# Minibinder design review: helix-turn-helix DNA binding domain protein

The target is a helix-turn-helix DNA binding domain protein.

Target sequence: MSWTSENYAQVREYLPAADREVFDRMATEGLRVREAAGGAPLPRLFRNWALACQQARVSAPSCHTLRLDYITAAIEARRGNN

Starting binder sequence: MEDIEEVHIKAEKVLDFLLNNEFDANQLEDAFEDIEDIDHILNALLRYHGKKYPKQIKETRGILADIIKGYKKQVKAYAARQ

A model of the two together, with the target as the first chain:
């Protein structure tokens, strides 16, 4: 089980709506934060991510974990099909 | 074998770009994310393919080490220009 599948639903509830849309795209489309940001300032996204993890009382990886978990799942899915 | 070759080519391209360019803040962030991606992919490939292709994975790990070294030099050079 990945950090994202175990924790992101909980962290997500503490994110401002605009920031939530950014991180959702990272988790479901595998985008980098800069690609998903749509003009939103990266320092704000990083700060709100850290605050949301703190508020959810989960361990606080960087938000890049959302993309990294997506990548791992894709590799695992290809192994299962190969 | 395709996944292993793909990450190797990506690592070579990242290293080449890193050695031949002067990086701004966005390029430094992209390089950091490339390092995380390559490391994460190699760890997953080692888990699933390491007994069959240990040399190929090890070779790409060597390139990643060079990328990390070059990244640190670029961070220092960027800081000196500020």
């Amino acid at each position: 089980m990945s950090w994202t599948s175990e924790n992101y639903a909980q962290v997500r509830e503490y994110l401002p709506a605009a920031d939530r849309e950014v991180f959702d795209r990272m988790a479901t489309e595998g985008l980098r934060v800069r690609e998903a940001a749509g003009g939103a300032p990266l320092p704000r996204l990083f700060r709100n991510w850290a605050l949301a993890c703190q508020q959810a009382r989960v361990s606080a990886p960087s938000c890049h974990t959302l993309r990294l978990d997506y990548i791992t799942a894709a590799i695992e899915a290809r192994r299962g099909n190969n | 074998m395709e996944d292993i070759e793909e990450v190797h080519i990506k690592a070579e391209k990242v290293l080449d770009f890193l050695l031949n360019n002067e990086f701004d803040a966005n390029q430094l962030e992209d390089a950091f994310e490339d390092i995380e991606d390559i490391d994460h992919i190699l760890n997953a490939l080692l888990r699933y393919h390491g007994k069959k292709y240990p040399k190929q994975i090890k070779e790409t790990r060597g390139i990643l080490a060079d990328i990390i070294k070059g990244y640190k030099k670029q961070v220092k050079a960027y800081a000196a220009r500020q």

All structures and outcomes here are computed predictions rather than measurements, and real binding may differ.

## 1. His40Leu

Should His40Leu be made in the binder's second helix, recognition of the target is predicted to deteriorate. Neither this variant nor the starting design can be placed reliably on the target, so contacts cannot explain the decline. The starting design remains the template, the best design so far and the basis for further edits.

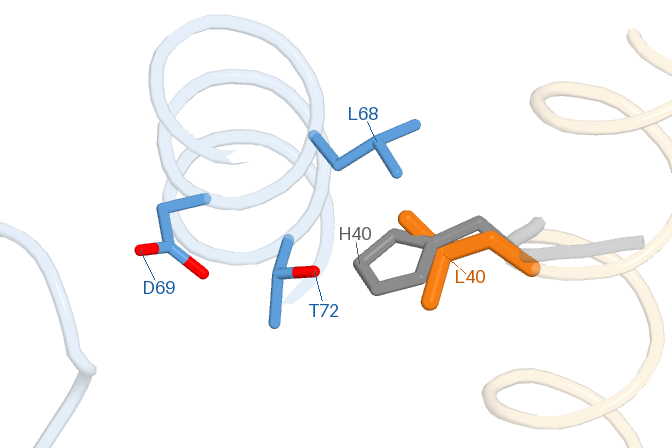
His40Leu, with the old side chain in gray, the new one in orange, and target Leu68, Asp69 and Thr72 in blue. Only one of the repeated predictions is pictured each time, with dashes for its possible hydrogen bonds; the text goes by what most predictions agree on, which may be fewer bonds.

## 2. Glu36Leu and His49Asp

The predicted affinity of the Glu36Leu and His49Asp variant, set against the template, comes out far ahead. The binder now takes up a defined position: Leu36 rests against target His64 and Leu68, and Asp49 forms a salt bridge with target Arg79. Both pairings make chemical sense, and neither edit can be credited alone. This variant becomes the template.

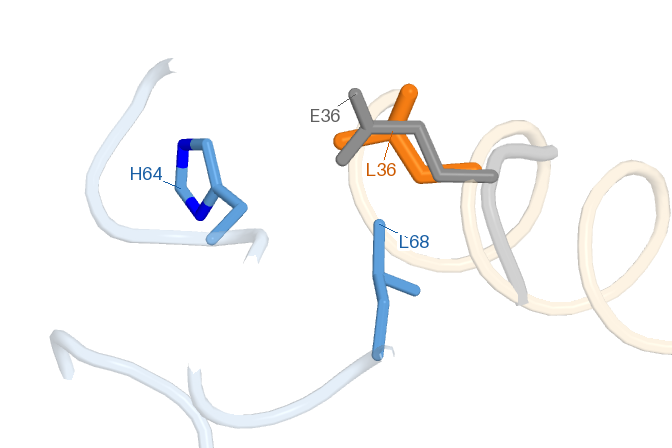
Glu36Leu with target His64 and Leu68.

## 3. Asp30Val and Glu33Leu

With Asp30Val and Glu33Leu, predicted affinity is sharply down. In the template, Asp30 has a salt bridge to target Arg34 and a backbone hydrogen bond to target Arg32, while Glu33 hydrogen-bonds to target His64. The variant has no reliable placement, suggesting that one or both acids anchor the second helix. Neither edit is kept.

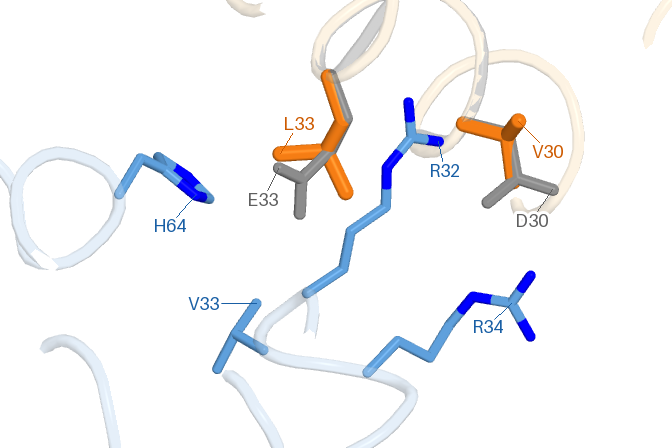
Asp30Val and Glu33Leu laid onto the template's pose, with target Arg32, Arg34 and His64.

## 4. Asp3Asn and His40Tyr

Should Asp3Asn and His40Tyr be made, recognition is expected to continue essentially unaltered. Tyr40 still lies against target Leu68 but lacks histidine's contact with target Ile71 and its hydrogen bonds to target Thr72 and the Leu68 backbone. Asn3, in the first helix, only grazes target Arg79. The contacts do not explain why these losses are tolerated, and the template stands.

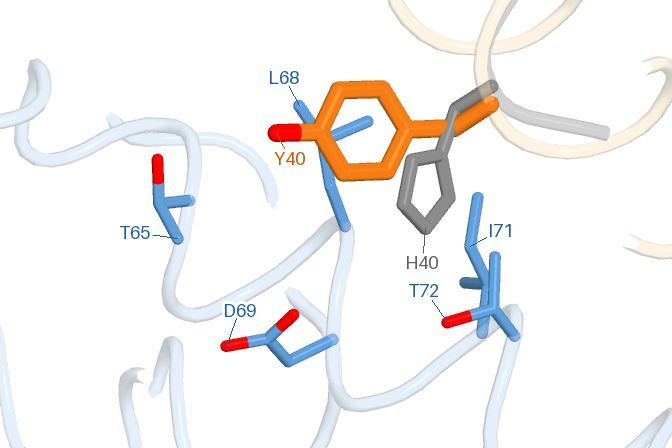
His40Tyr with target Leu68, Ile71 and Thr72.

## 5. His40Phe

The modelled affinity of the His40Phe variant comes out behind the template's. Phenylalanine keeps the contact with target Leu68, but its ring cannot replace either hydrogen bond, and binder Asp30 also loses its backbone bond to target Arg32. A polar group at position 40 may therefore matter, although tyrosine shows no hydrogen bond there either. His40 stays.

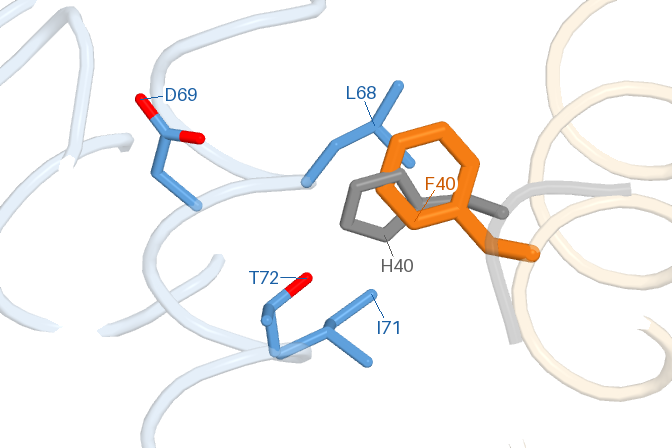
His40Phe with target Leu68, Ile71 and Thr72.

## 6. Asp30Tyr

Asp30Tyr sends predicted affinity steeply down. Tyrosine leans on target Arg34, but the salt bridge to it and the backbone hydrogen bond to target Arg32 are gone. Binder Glu33 trades its bond to target His64 for a salt bridge with Arg32. This arginine pair appears to favor a small acid over a neutral ring, and Asp30 is retained.

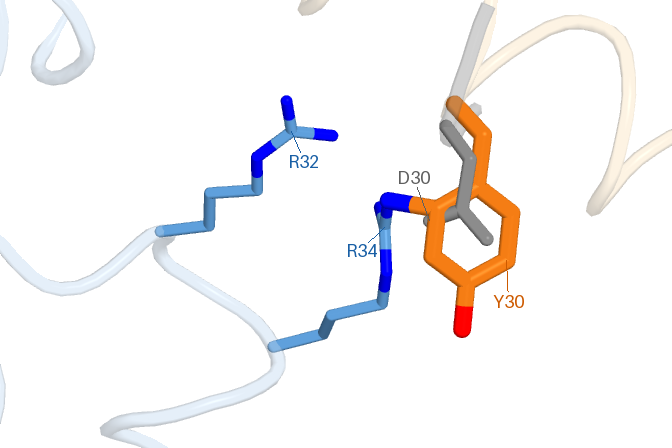
Asp30Tyr with target Arg32 and Arg34.

## 7. Asp49Glu

Should Asp49Glu be made, predicted recognition stays about the same. The longer acid preserves the salt bridge with target Arg79, which suggests that the flexible arginine accommodates either length. Binder Phe32 and Glu33 gain packing against target His64 without evident benefit. The template keeps Asp49.

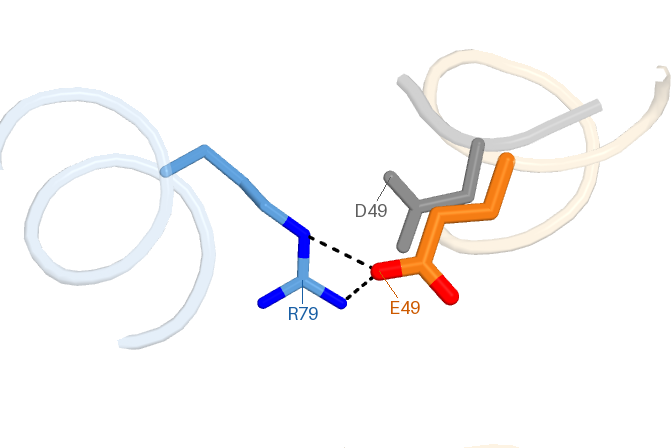
Asp49Glu with target Arg79.

## 8. Glu29Leu

The computed affinity of the Glu29Leu variant comes out ahead of the template's. Glu29, in the second helix, only brushes target Val33 and His64, whereas leucine settles against target Arg34. Arginine has a hydrocarbon stem beneath its charged tip, and covering that stem may account for the gain. Leu29 is carried forward.

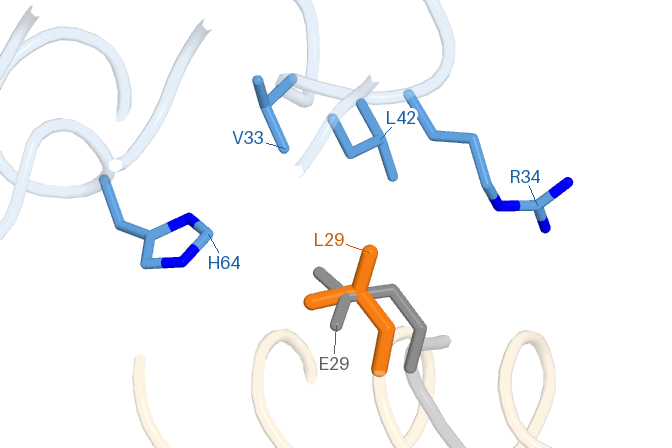
Glu29Leu with target Val33, Arg34, Leu42 and His64.

## 9. His40Met and Leu45Tyr

For His40Met with Leu45Tyr, predicted affinity is down. Methionine fits against target Leu68 and Ile71 but forfeits both of histidine's hydrogen bonds. Leu45 has only a glancing contact with target Arg79, and Tyr45 finds no lasting partner. The missing bonds are a plausible cause, though binder Glu2 also loses a salt bridge with target Arg78 and the edits are not separated. Both are dropped.

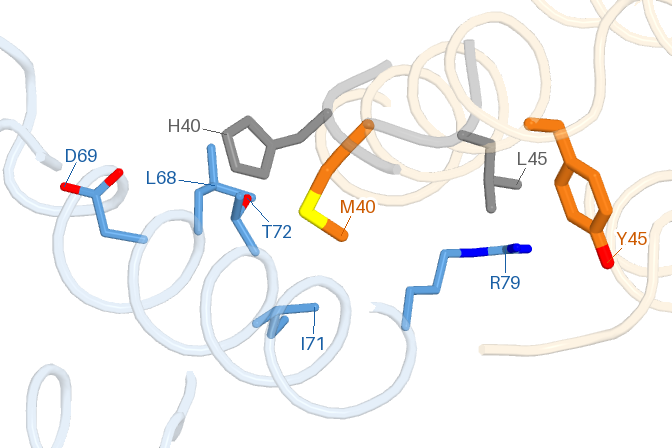
His40Met and Leu45Tyr with target Leu68, Ile71, Thr72 and Arg79.

## 10. Asp3Leu

Should Asp3Leu be made, recognition is predicted to improve. Asp3 makes no stable contact, while leucine reaches target Ile75 and Arg78. Binder Met1 gains a backbone hydrogen bond to Arg78, and binder Tyr48 meets Ile75. Better nonpolar coverage seems to outweigh the losses, which include binder Glu2's salt bridge to Arg78. Leu3 joins the template.

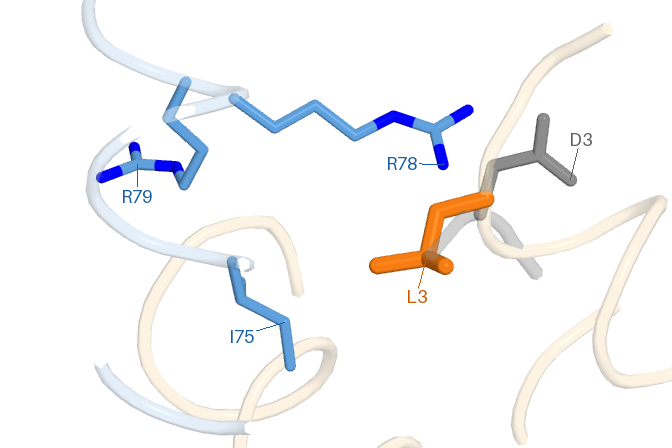
Asp3Leu with target Ile75, Arg78 and Arg79.

## 11. Ala44Ile

Set against the template, the Ala44Ile variant comes out ahead in predicted affinity. Alanine touches only target Ile75; isoleucine spans target Thr72 and Ile75, and binder Ile41 now meets Ile75 too. The larger side chain probably fills spare room between the binder's second helix and the target helix. Ile44 is carried forward.

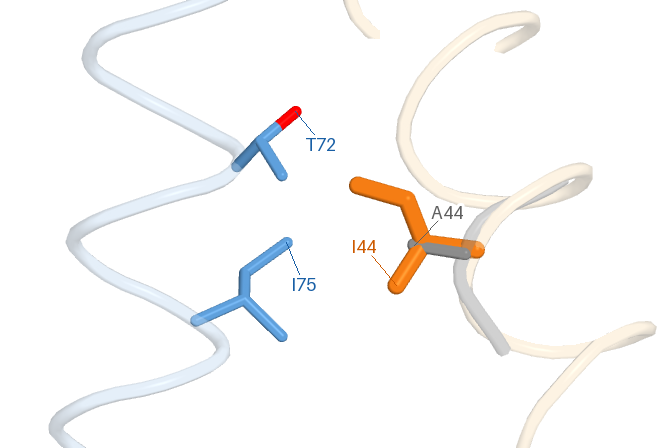
Ala44Ile with target Thr72 and Ile75.

## 12. Glu33Leu and Leu36Phe

With Glu33Leu and Leu36Phe, modelled affinity is far down. Leu33 still contacts target Arg32 and His64 but cannot hydrogen-bond to the histidine. Phe36 keeps leucine's partners and adds target Thr65, so a wider footprint is no guarantee of improvement. Losing the acid, crowding by the ring, or both could be responsible. The template is unchanged.

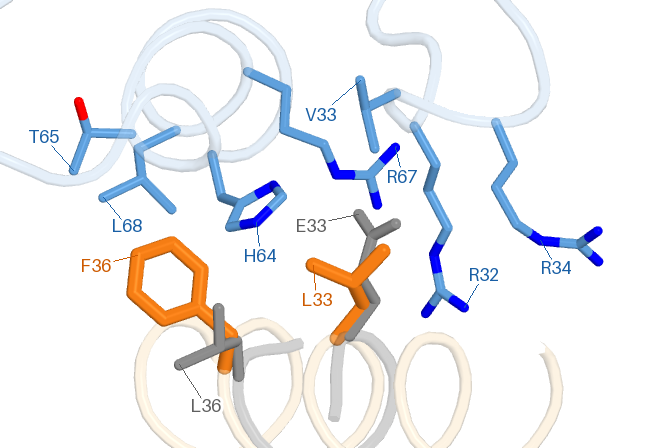
Glu33Leu and Leu36Phe with target Arg32, His64, Thr65 and Leu68.

## 13. Leu29Glu and Asp37Val

Should Leu29Glu and Asp37Val be made, recognition is expected to remain much as it is. Position 29 leaves target Arg34 and Phe46 to touch target Leu42 and hydrogen-bond to target His64. Val37 exchanges salt bridges with target Arg32 and Arg67 for contact with target Ile71. Binder Asp30 and Glu33 form new salt bridges with Arg32, which may compensate. Neither edit is adopted.

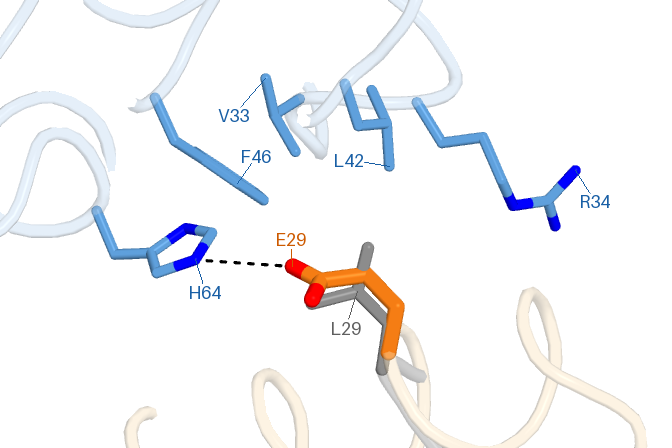
Leu29Glu with target Arg34, Leu42, Phe46 and His64.

## 14. Asp37Glu

The predicted affinity of the Asp37Glu variant comes out roughly even with the template's. Glutamate holds both salt bridges, to target Arg32 and Arg67, and also reaches target Ile71. With the charge pairing already satisfied, the extra methylene apparently adds little. Asp37 stays.

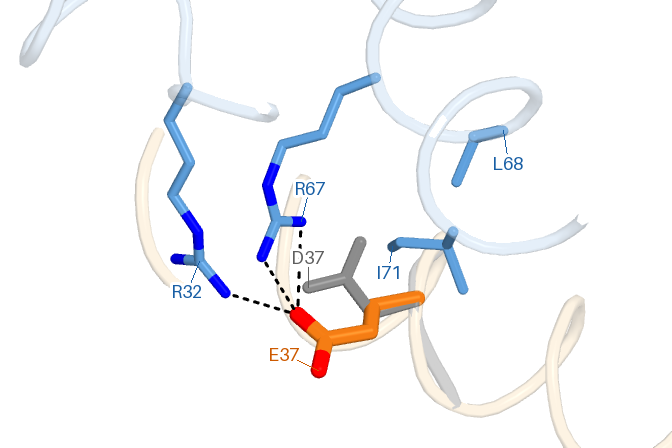
Asp37Glu with target Arg32, Arg67 and Ile71.

## 15. Asn26Asp and Gly62Lys

For Asn26Asp with Gly62Lys, computed affinity is about flat. Asp26 keeps asparagine's contact with target Arg34 and adds a salt bridge, perhaps of little value because binder Asp30 already pairs with that arginine. Position 62, in the binder's third helix, has no persistent target contact in either form. The template stands.

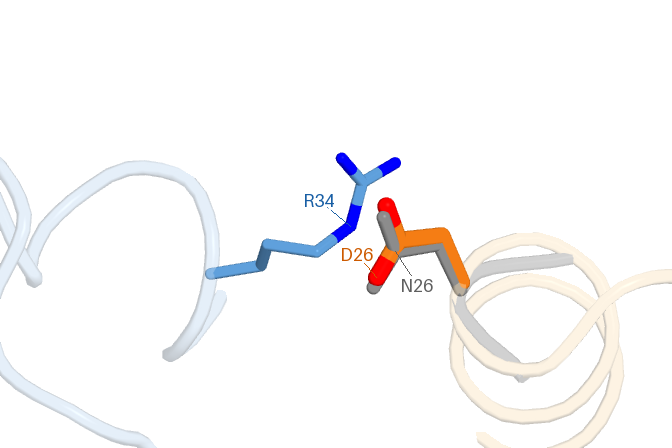
Asn26Asp with target Arg34.

## 16. Leu29Thr

Should Leu29Thr be made, recognition is predicted to deteriorate severely. In this template leucine lies against target Arg34 and Phe46, whereas threonine merely skims target Val33, Arg34 and Leu42. The short, branched side chain probably lacks the reach of either leucine or glutamate, and new polar contacts from binder Glu33 do not make up for it. Leu29 is retained.

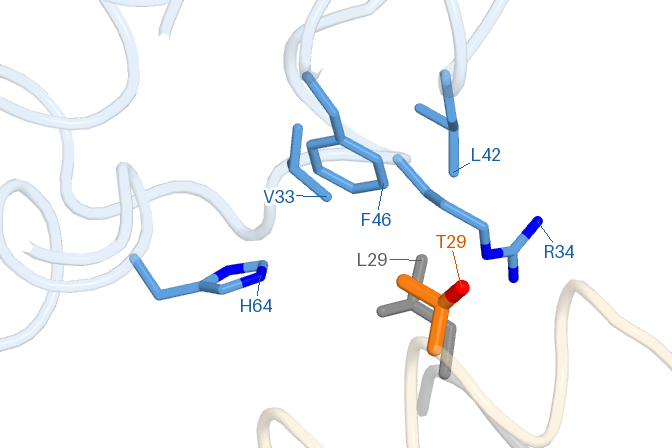
Leu29Thr with target Val33, Arg34, Leu42 and Phe46.

## 17. Glu33Asp

The modelled affinity of the Glu33Asp variant comes out about level with the template's. The shorter acid still touches target Arg32 and hydrogen-bonds to target His64, although it no longer packs against that histidine. Charge and hydrogen bonding seem to count for more here than length. The template keeps Glu33.

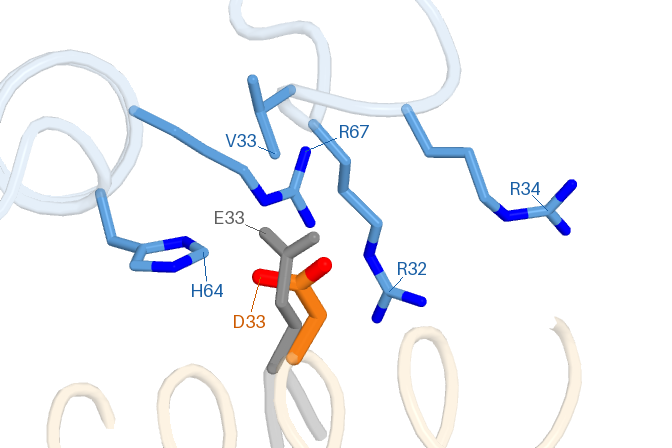
Glu33Asp with target Arg32 and His64.

## 18. Glu33Asp and Asp34Glu

With Glu33Asp and Asp34Glu, predicted affinity is essentially flat. Asp33 again bonds to target His64, and Glu34 keeps the salt bridge with target Arg32 while adding packing against it. Binder Asp30 loses its backbone bond to Arg32, but the preserved charges may cushion such rearrangements. Neither edit is kept.

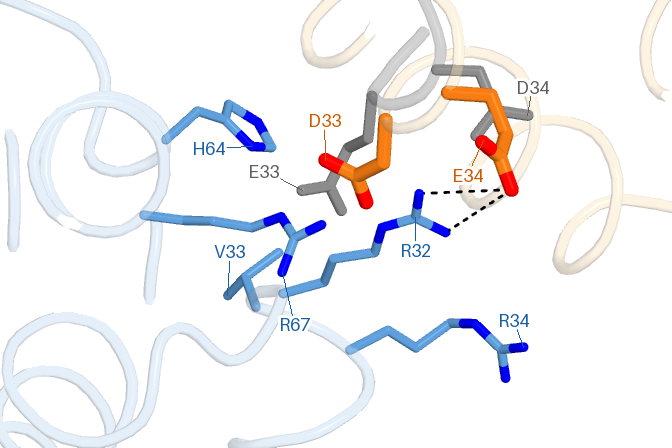
Glu33Asp and Asp34Glu with target Arg32, His64 and Arg67.

## The best design and what the target wants

Variant 11 is the best overall. It carries Asp3Leu, Glu29Leu, Glu36Leu, Ala44Ile and His49Asp, has a confidently modelled interface, and is predicted to bind far better than the starting design.

Final binder sequence: MELIEEVHIKAEKVLDFLLNNEFDANQLLDAFEDILDIDHILNILLRYDGKKYPKQIKETRGILADIIKGYKKQVKAYAARQ

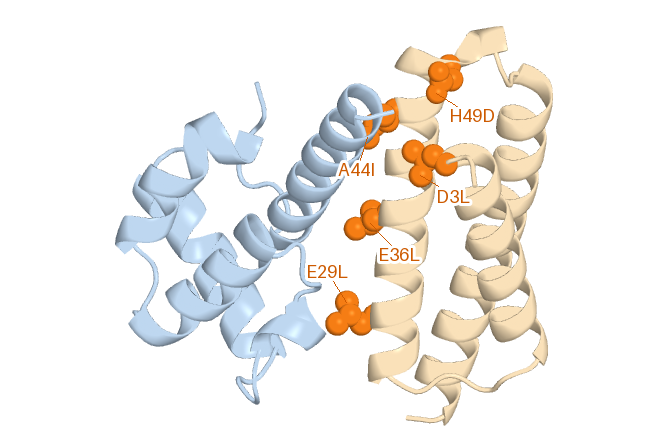
The final complex, with the target in pale blue, the binder in pale orange and side chains that differ from the start as orange spheres.

The predictions favor a binder whose second helix presents acids to the target's arginines. Binder Asp30, facing target Arg34, has the clearest support. Acids at binder positions 33, 34 and 37 serve the patch formed by target Arg32, His64 and Arg67, and one at 49 pairs with target Arg79. Those four positions accept either aspartate or glutamate, and 37 also tolerates valine when combined with Leu29Glu.

Alongside the charges, the predictions favor medium-sized aliphatic side chains: Leu29 against target Arg34 and Phe46, Ile44 against target Thr72 and Ile75, and Leu3 reaching the same Ile75 from the first helix. Leu36 covers target His64 and Leu68, though its benefit is seen only together with Asp49. Binder position 40 favors histidine, which both packs and hydrogen-bonds at target Leu68 and also bonds to target Thr72.

The predictions argue against nonpolar replacements for His40, threonine at 29 and tyrosine at 30. Leucine at 33 is also suspect, although it appears only alongside other edits.